# Reshaping a minibinder for a quercetin dioxygenase-like cupin

The target is a quercetin dioxygenase-like cupin family protein from Actinomycetes, possibly one domain of it: MQKTSLTALARHELEHAQNSSSGRSAKTVFGGREHALRQTLIALREGVTMGDHESPGDATVHVLSGRIELTTADASWSGWNGDLIIVPDAIHNVRALEDSVLLLTVVKKA

The starting design is a 64-residue minibinder with three helices: QPLTARDVLDDIWNFLDDGATSEEAKRLFLELFSEALESGGFKDEEDKEDAIDVFDTILYMYAN

Every structure and binding outcome here is computed, and none has been measured.

The binder's first helix lies against the target's Ser20–Ser22 loop and the strand that follows, also reaching Glu13 and His16. Its third helix crosses target strand residues including Lys27, Thr28 and Arg38, ending near His53, Pro56 and Leu104. Each variant is built on the best design so far, called the parent, and compared with it.

## R6H, Y60M and M61L

In helix 1, binder Arg6 forms a salt bridge with target Glu13 and contacts His16 and Ser25. In helix 3, Tyr60 rests on target Pro56 and Val106, while Met61 meets target Met50, His53 and Leu104.

The variant is predicted to bind better and becomes the parent. His6 keeps the target's His16 and Ser25, Met60 lies against its Arg38 and Pro56, and Leu61 against its His53. The new side chains may fit more comfortably, though none can be credited alone.

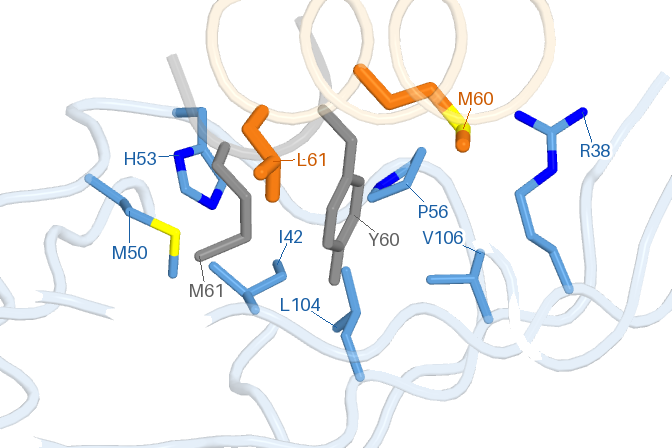
Y60M and M61L, with old side chains in gray, new ones in orange, and target residues including Arg38, His53 and Pro56 in blue. The close-ups each come from a single predicted structure, whose polar contacts are dashed; a bond that most other predictions lack is treated as absent in the text.

## S34K, E35Q and E38R

These three binder residues sit in helix 2 and make no lasting contact with the target.

Predicted affinity is far lower. The binder's new Arg38 lies near target Arg33, and helix 3 loses contacts with target Thr40 and His53. All three substitutions make the binder more positive, so repulsion is a plausible cause.

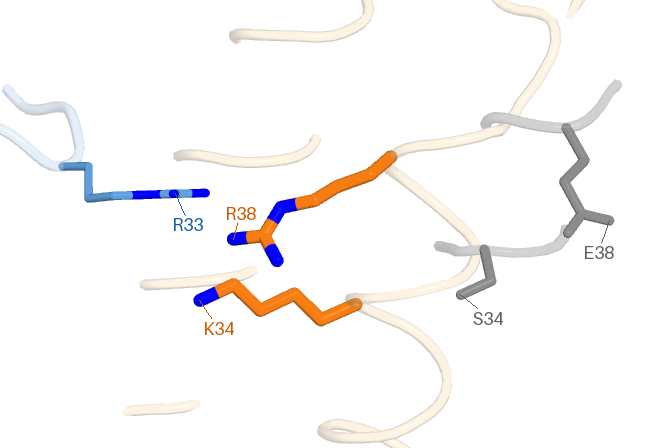
E38R and S34K with target Arg33, the parent laid onto the variant's pose.

## D53L

Binder Asp53, in helix 3, touches target Thr28 and forms a salt bridge with target Arg38.

Leucine comes out ahead in the prediction and is kept. It settles against target Thr28 and Gly32, although the salt bridge goes, as does binder Thr57's hydrogen bond to target Thr40. Covering this threonine and glycine patch with a nonpolar side chain seems to outweigh both losses.

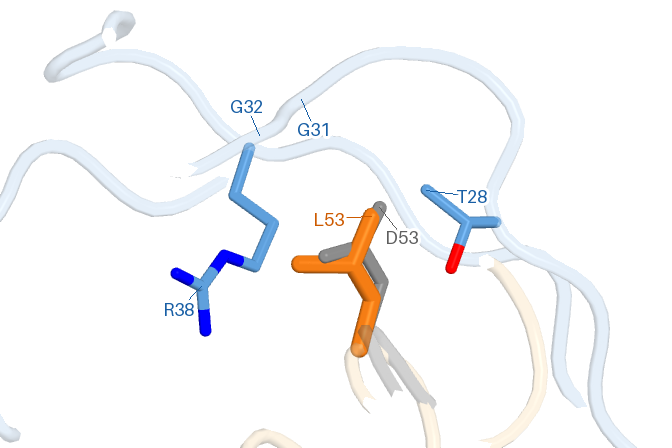
D53L beside target Thr28, Gly31, Gly32 and Arg38.

## D56W and T57F

Further along helix 3, Asp56 pairs with target Arg38, and Thr57 rests on target Thr40.

This pair is predicted to bind worse. Phe57 reaches target Thr40 and Leu104, but Trp56 only grazes target Arg38. The added bulk probably fails to repay the lost salt bridge.

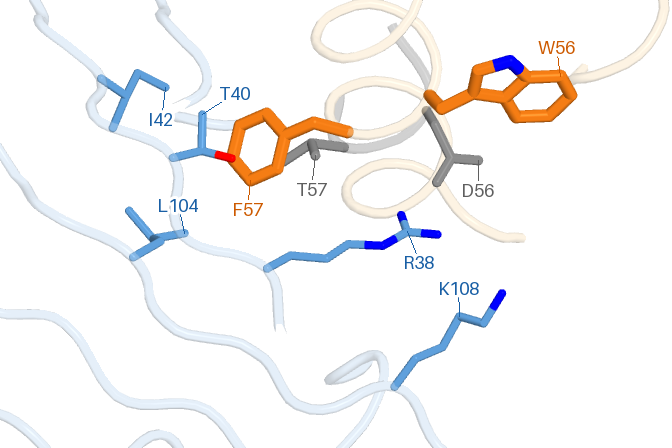
T57F and D56W with target Arg38, Thr40 and Leu104.

## E35Q, D56E and A63S

Binder Glu35 has no regular partner, Asp56 pairs with target Arg38, and Ala63, in the binder's tail, brushes target His53.

Predicted affinity is about the same, so the parent stays. Glu56 preserves the salt bridge, suggesting that either acid serves there. Ser63 sits more closely against target His53, without evident benefit.

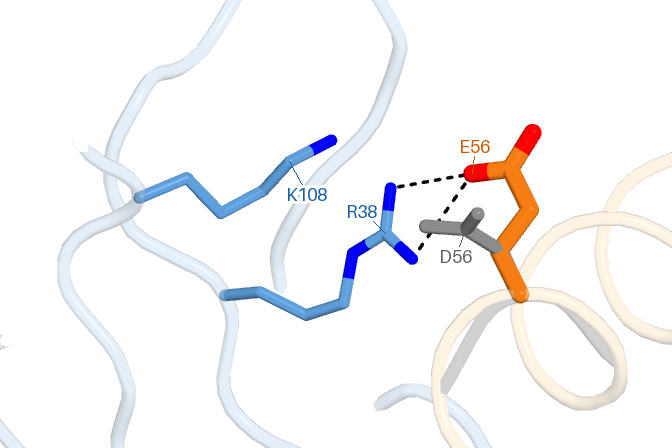
D56E beside target Arg38 and Lys108.

## Q1S, E24Q and A63S

Neither the binder's N-terminal Gln1 nor Glu24 in helix 2 engages the target, while Ala63 lightly touches target His53.

The variant draws level with the parent in the prediction and is set aside. Ser1 and Gln24 remain unengaged, and Ser63 merely skims target residues 52–54, leaving the interface much as it was.

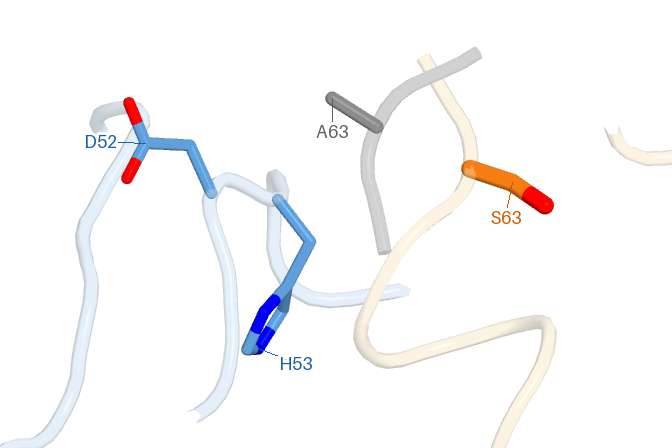
A63S near target Asp52 and His53.

## A5K and Y62S

Ala5, in helix 1, has no persistent target contact. Tyr62, in the tail, leans on target Gly51.

Together the substitutions are predicted to stabilize the complex, and both carry forward. Lys5 grazes target Ala26 and Lys27, and Ser62 grazes target His53. Binder Leu61 gains contact with target Leu104, while polar links to target Glu13 and Lys27 disappear. Removing the tyrosine may let the end of helix 3 settle, but the two effects cannot be separated.

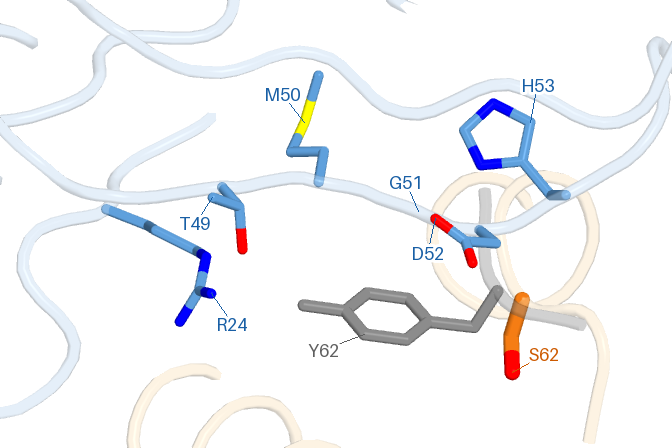
Y62S with target residues including Gly51, Asp52 and His53.

## E38R and A63S

Binder Glu38 lies off the interface, and Ala63 now brushes target Asp52 and His53.

The prediction shows little change, and neither substitution is kept. The new arginine finds no partner. Ser63 makes a backbone-to-backbone hydrogen bond with target Asp52, an interaction that does not require serine's hydroxyl.

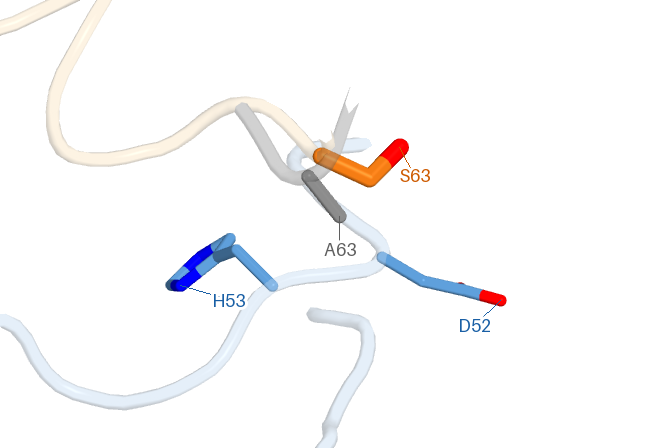
A63S alongside target Asp52 and His53.

## A63S

Here serine alone replaces the binder's Ala63, at the fringe of target Asp52 and His53.

Predicted binding is essentially unchanged, and alanine stays. Ser63 makes only glancing contact with target Asp52, so the hydroxyl appears to add nothing useful.

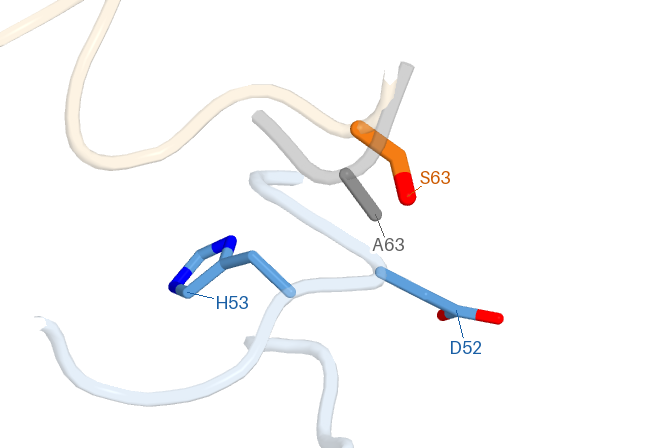
A63S with target Asp52 and His53.

## H6N, N14Y and S62H

Binder His6 lies against target His16, Asn14 hydrogen-bonds to target Ser21 and touches Ser22, and the tail's Ser62 skims target His53.

The variant comes out behind in the prediction. Asn6 hydrogen-bonds to target His16, Tyr14 bonds to the backbone of target Ser21, and His62 stays peripheral. Losing the packing between histidine rings may cost something, but the contacts show no clear culprit.

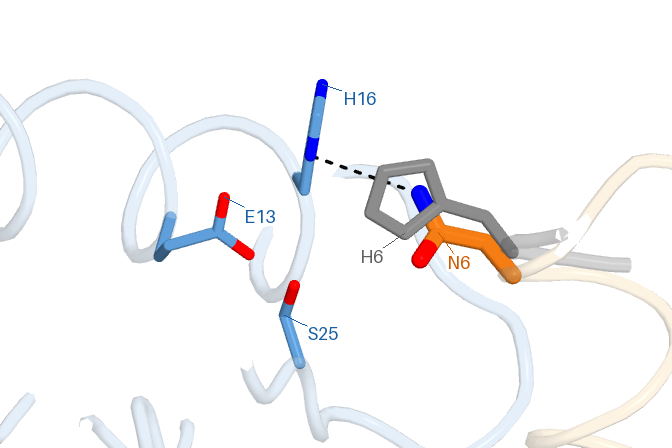
H6N beside target Glu13, His16 and Ser25.

## D10Q, W13D and S62L

In helix 1, Asp10 hydrogen-bonds into the target's serine loop, and Trp13 spreads over target Ser22, Arg24, Ser25 and Ala26. Binder Ser62 hardly reaches target His53.

Predicted binding is far worse, and the binder can no longer be placed reliably, so its new contacts are unknown. Losing a broad aromatic surface along with the loop's hydrogen-bond partner probably unseats helix 1.

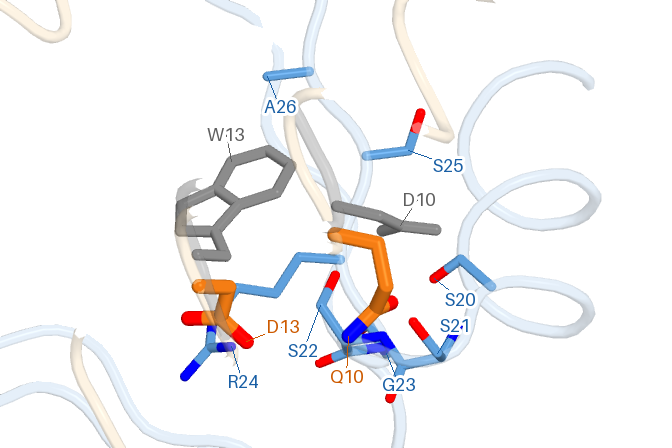
D10Q and W13D laid onto the parent's pose, with target Ser20 through Ala26.

## L53F and L61Y

Binder Leu53 covers target Thr28 and Gly32, while Leu61 nestles against target His53 and Leu104.

The two aromatics are predicted to destabilize the complex. Phe53 additionally lies against target Gly31 and Arg38, and Tyr61 reaches target Pro56. These broader contacts do not explain the decline, though rings may fit less easily than leucines.

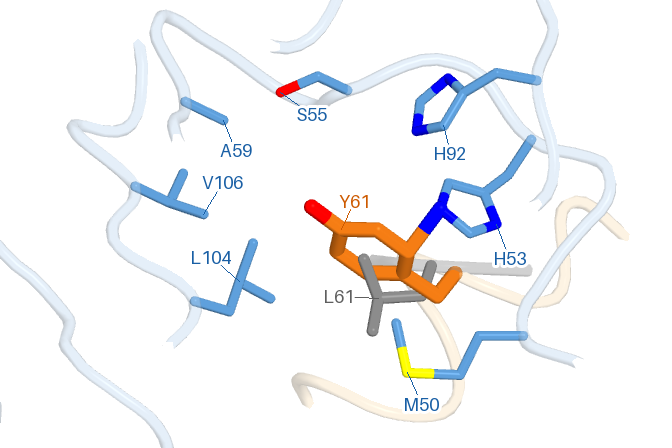
L61Y among target residues including His53, His92 and Leu104.

## H6G, D10E and M60A

Binder His6 touches target His16, Asp10 holds the serine loop, and Met60 spans target Arg38, Pro56 and Lys108.

This variant falls far behind in the prediction. Gly6 loses touch with the target and Ala60 retains only target Pro56, although Glu10 still bonds to the loop. Binder Lys5 also approaches the like-charged target Lys27. Lost packing in both helices is a likely cause, and glycine may loosen helix 1.

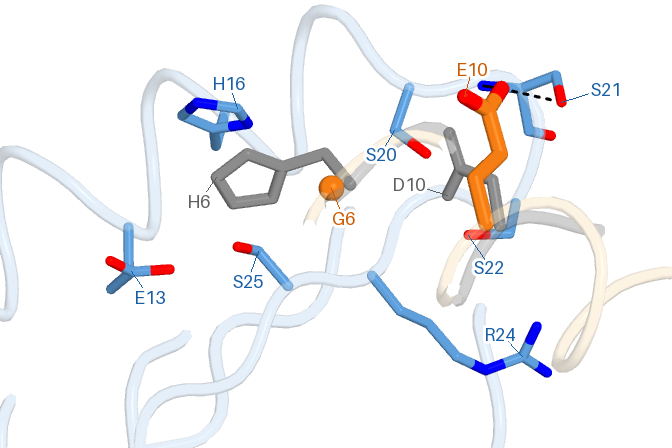
D10E and H6G with target residues including His16, Ser20, Ser21 and Ser22.

## Q1S, S22K and F33Y

The binder's Gln1, along with its Ser22 and Phe33 in helix 2, has no sustained contact with the target.

Predicted affinity is higher, making this the new parent. The replacements are just as detached, so the contacts leave the gain unexplained. An effect on the binder's own fold is possible.

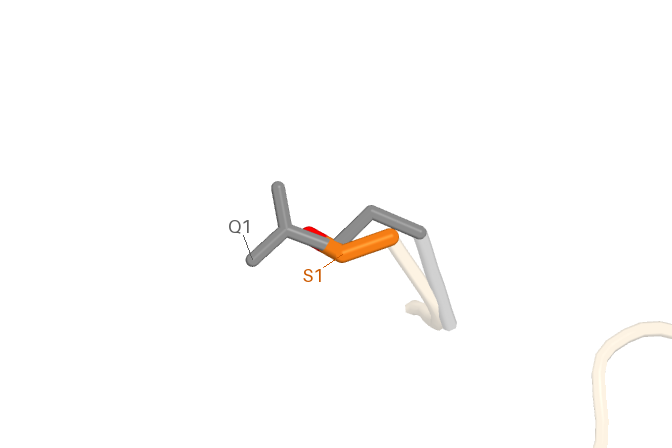
Q1S, with no target residue near enough to draw.

## W13Q, M60E and L61K

Binder Trp13 covers target Ser22 and the following strand. Met60 contacts target Arg38, Pro56 and Lys108, and Leu61 sits among target His53, Pro56 and Leu104.

Predicted affinity drops sharply, and no dependable bound arrangement emerges. Making all three positions polar or charged probably strips away hydrophobic anchoring from both contacting helices.

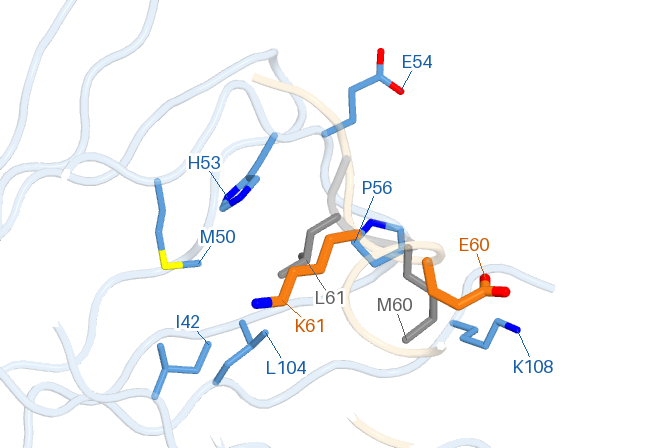
L61K and M60E laid onto the parent's pose, near target His53, Pro56, Leu104 and Lys108.

## D17I and L53F

Asp17, in helix 1, forms a salt bridge with target Arg24, and Leu53 rests on target Thr28 and Gly32.

The variant is predicted to bind worse. Ile17 touches the arginine but cannot pair with its charge, and Phe53 keeps only target Gly32. Binder residues 60, 61 and 63 also lose contacts. Both the missing charge and the larger ring could contribute.

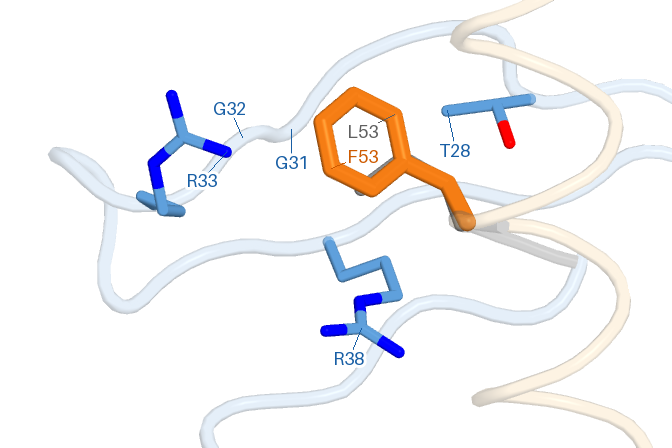
L53F near target Thr28, Gly32 and Arg38.

## N14R, D50E and A63R

Binder Asn14 contacts target Ser21 and Ser22. Asp50, in helix 3, lies against target Lys27 and hydrogen-bonds to Thr28's backbone and side chain. The tail's Ala63 runs along target residues 52–54.

Predicted affinity is lower, even though Arg14 and Glu50 retain those hydrogen-bond partners and Arg63 gains a salt bridge with target Asp52. Elsewhere, contacts with target Ser20 and Ser25 are lost, as is binder Glu46's bridge to target Lys27. The longer side chains may nudge the binder out of position.

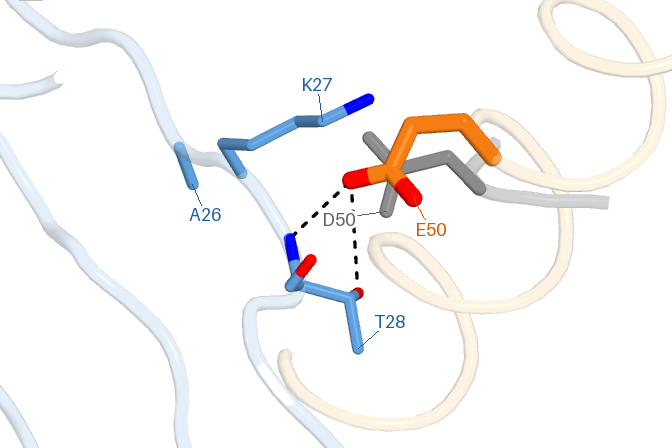
D50E beside target Ala26, Lys27 and Thr28.

## D50W, S62N and A63K

Binder Asp50 hydrogen-bonds to target Thr28. In the tail, Ser62 brushes target Asp52, and Ala63 bonds to that residue's backbone.

The combination is predicted to destabilize the complex severely. Trp50 abandons target Thr28 for Glu13, Ala26 and Lys27, while the tail keeps its backbone bond. Binder Leu53, Met60 and Leu61 all lose some packing, which suggests that the bulky tryptophan displaces helix 3.

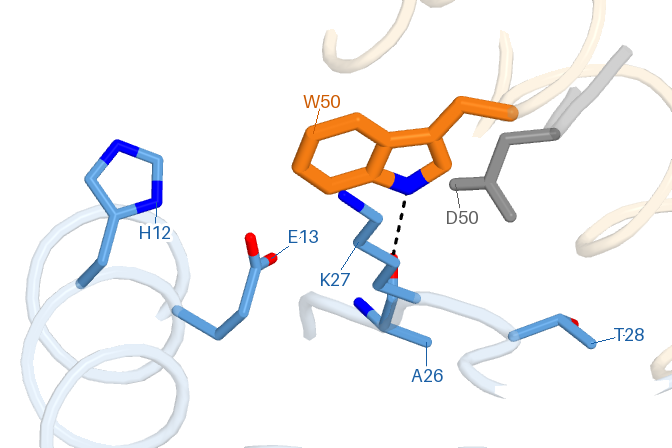
D50W with target Glu13, Ala26, Lys27 and Thr28.

## The resulting design

The best design carries Q1S, A5K, R6H, S22K, F33Y, D53L, Y60M, M61L and Y62S. It is predicted to bind far better than the starting design, with a confidently modelled interface.

Its sequence is: SPLTKHDVLDDIWNFLDDGATKEEAKRLFLELYSEALESGGFKDEEDKEDAILVFDTILMLSAN

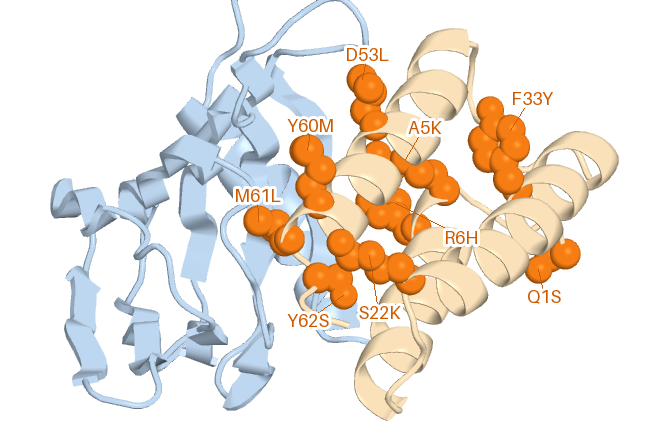
The whole final complex, with the target pale blue, the binder pale orange, and side chains that differ from the start as orange spheres.

## What this target wants from a binder

On helix 1, the predictions favor His6 against target His16, small polar Asp10 and Asn14 at the serine loop, Trp13 across the adjoining strand, and Asp17 opposite target Arg24.

On helix 3, they favor a short acid at 50 for target Thr28, either acid at 56 for target Arg38, and medium-sized nonpolar side chains at 53, 60 and 61. Leu53 covers target Thr28 and Gly32, while Met60 and Leu61 share the patch around target Pro56. Only Leu53's benefit is isolated by a single substitution; the other preferences are inferred from combinations. In the tail, alanine and serine do about equally well at 63.

The predictions argue against aromatic bulk at binder positions 50, 53, 56, 57 and 61, against shrinking or charging the hydrophobic anchors, and against accumulating positive charge near target Arg33, although E38R is tolerated when paired only with A63S.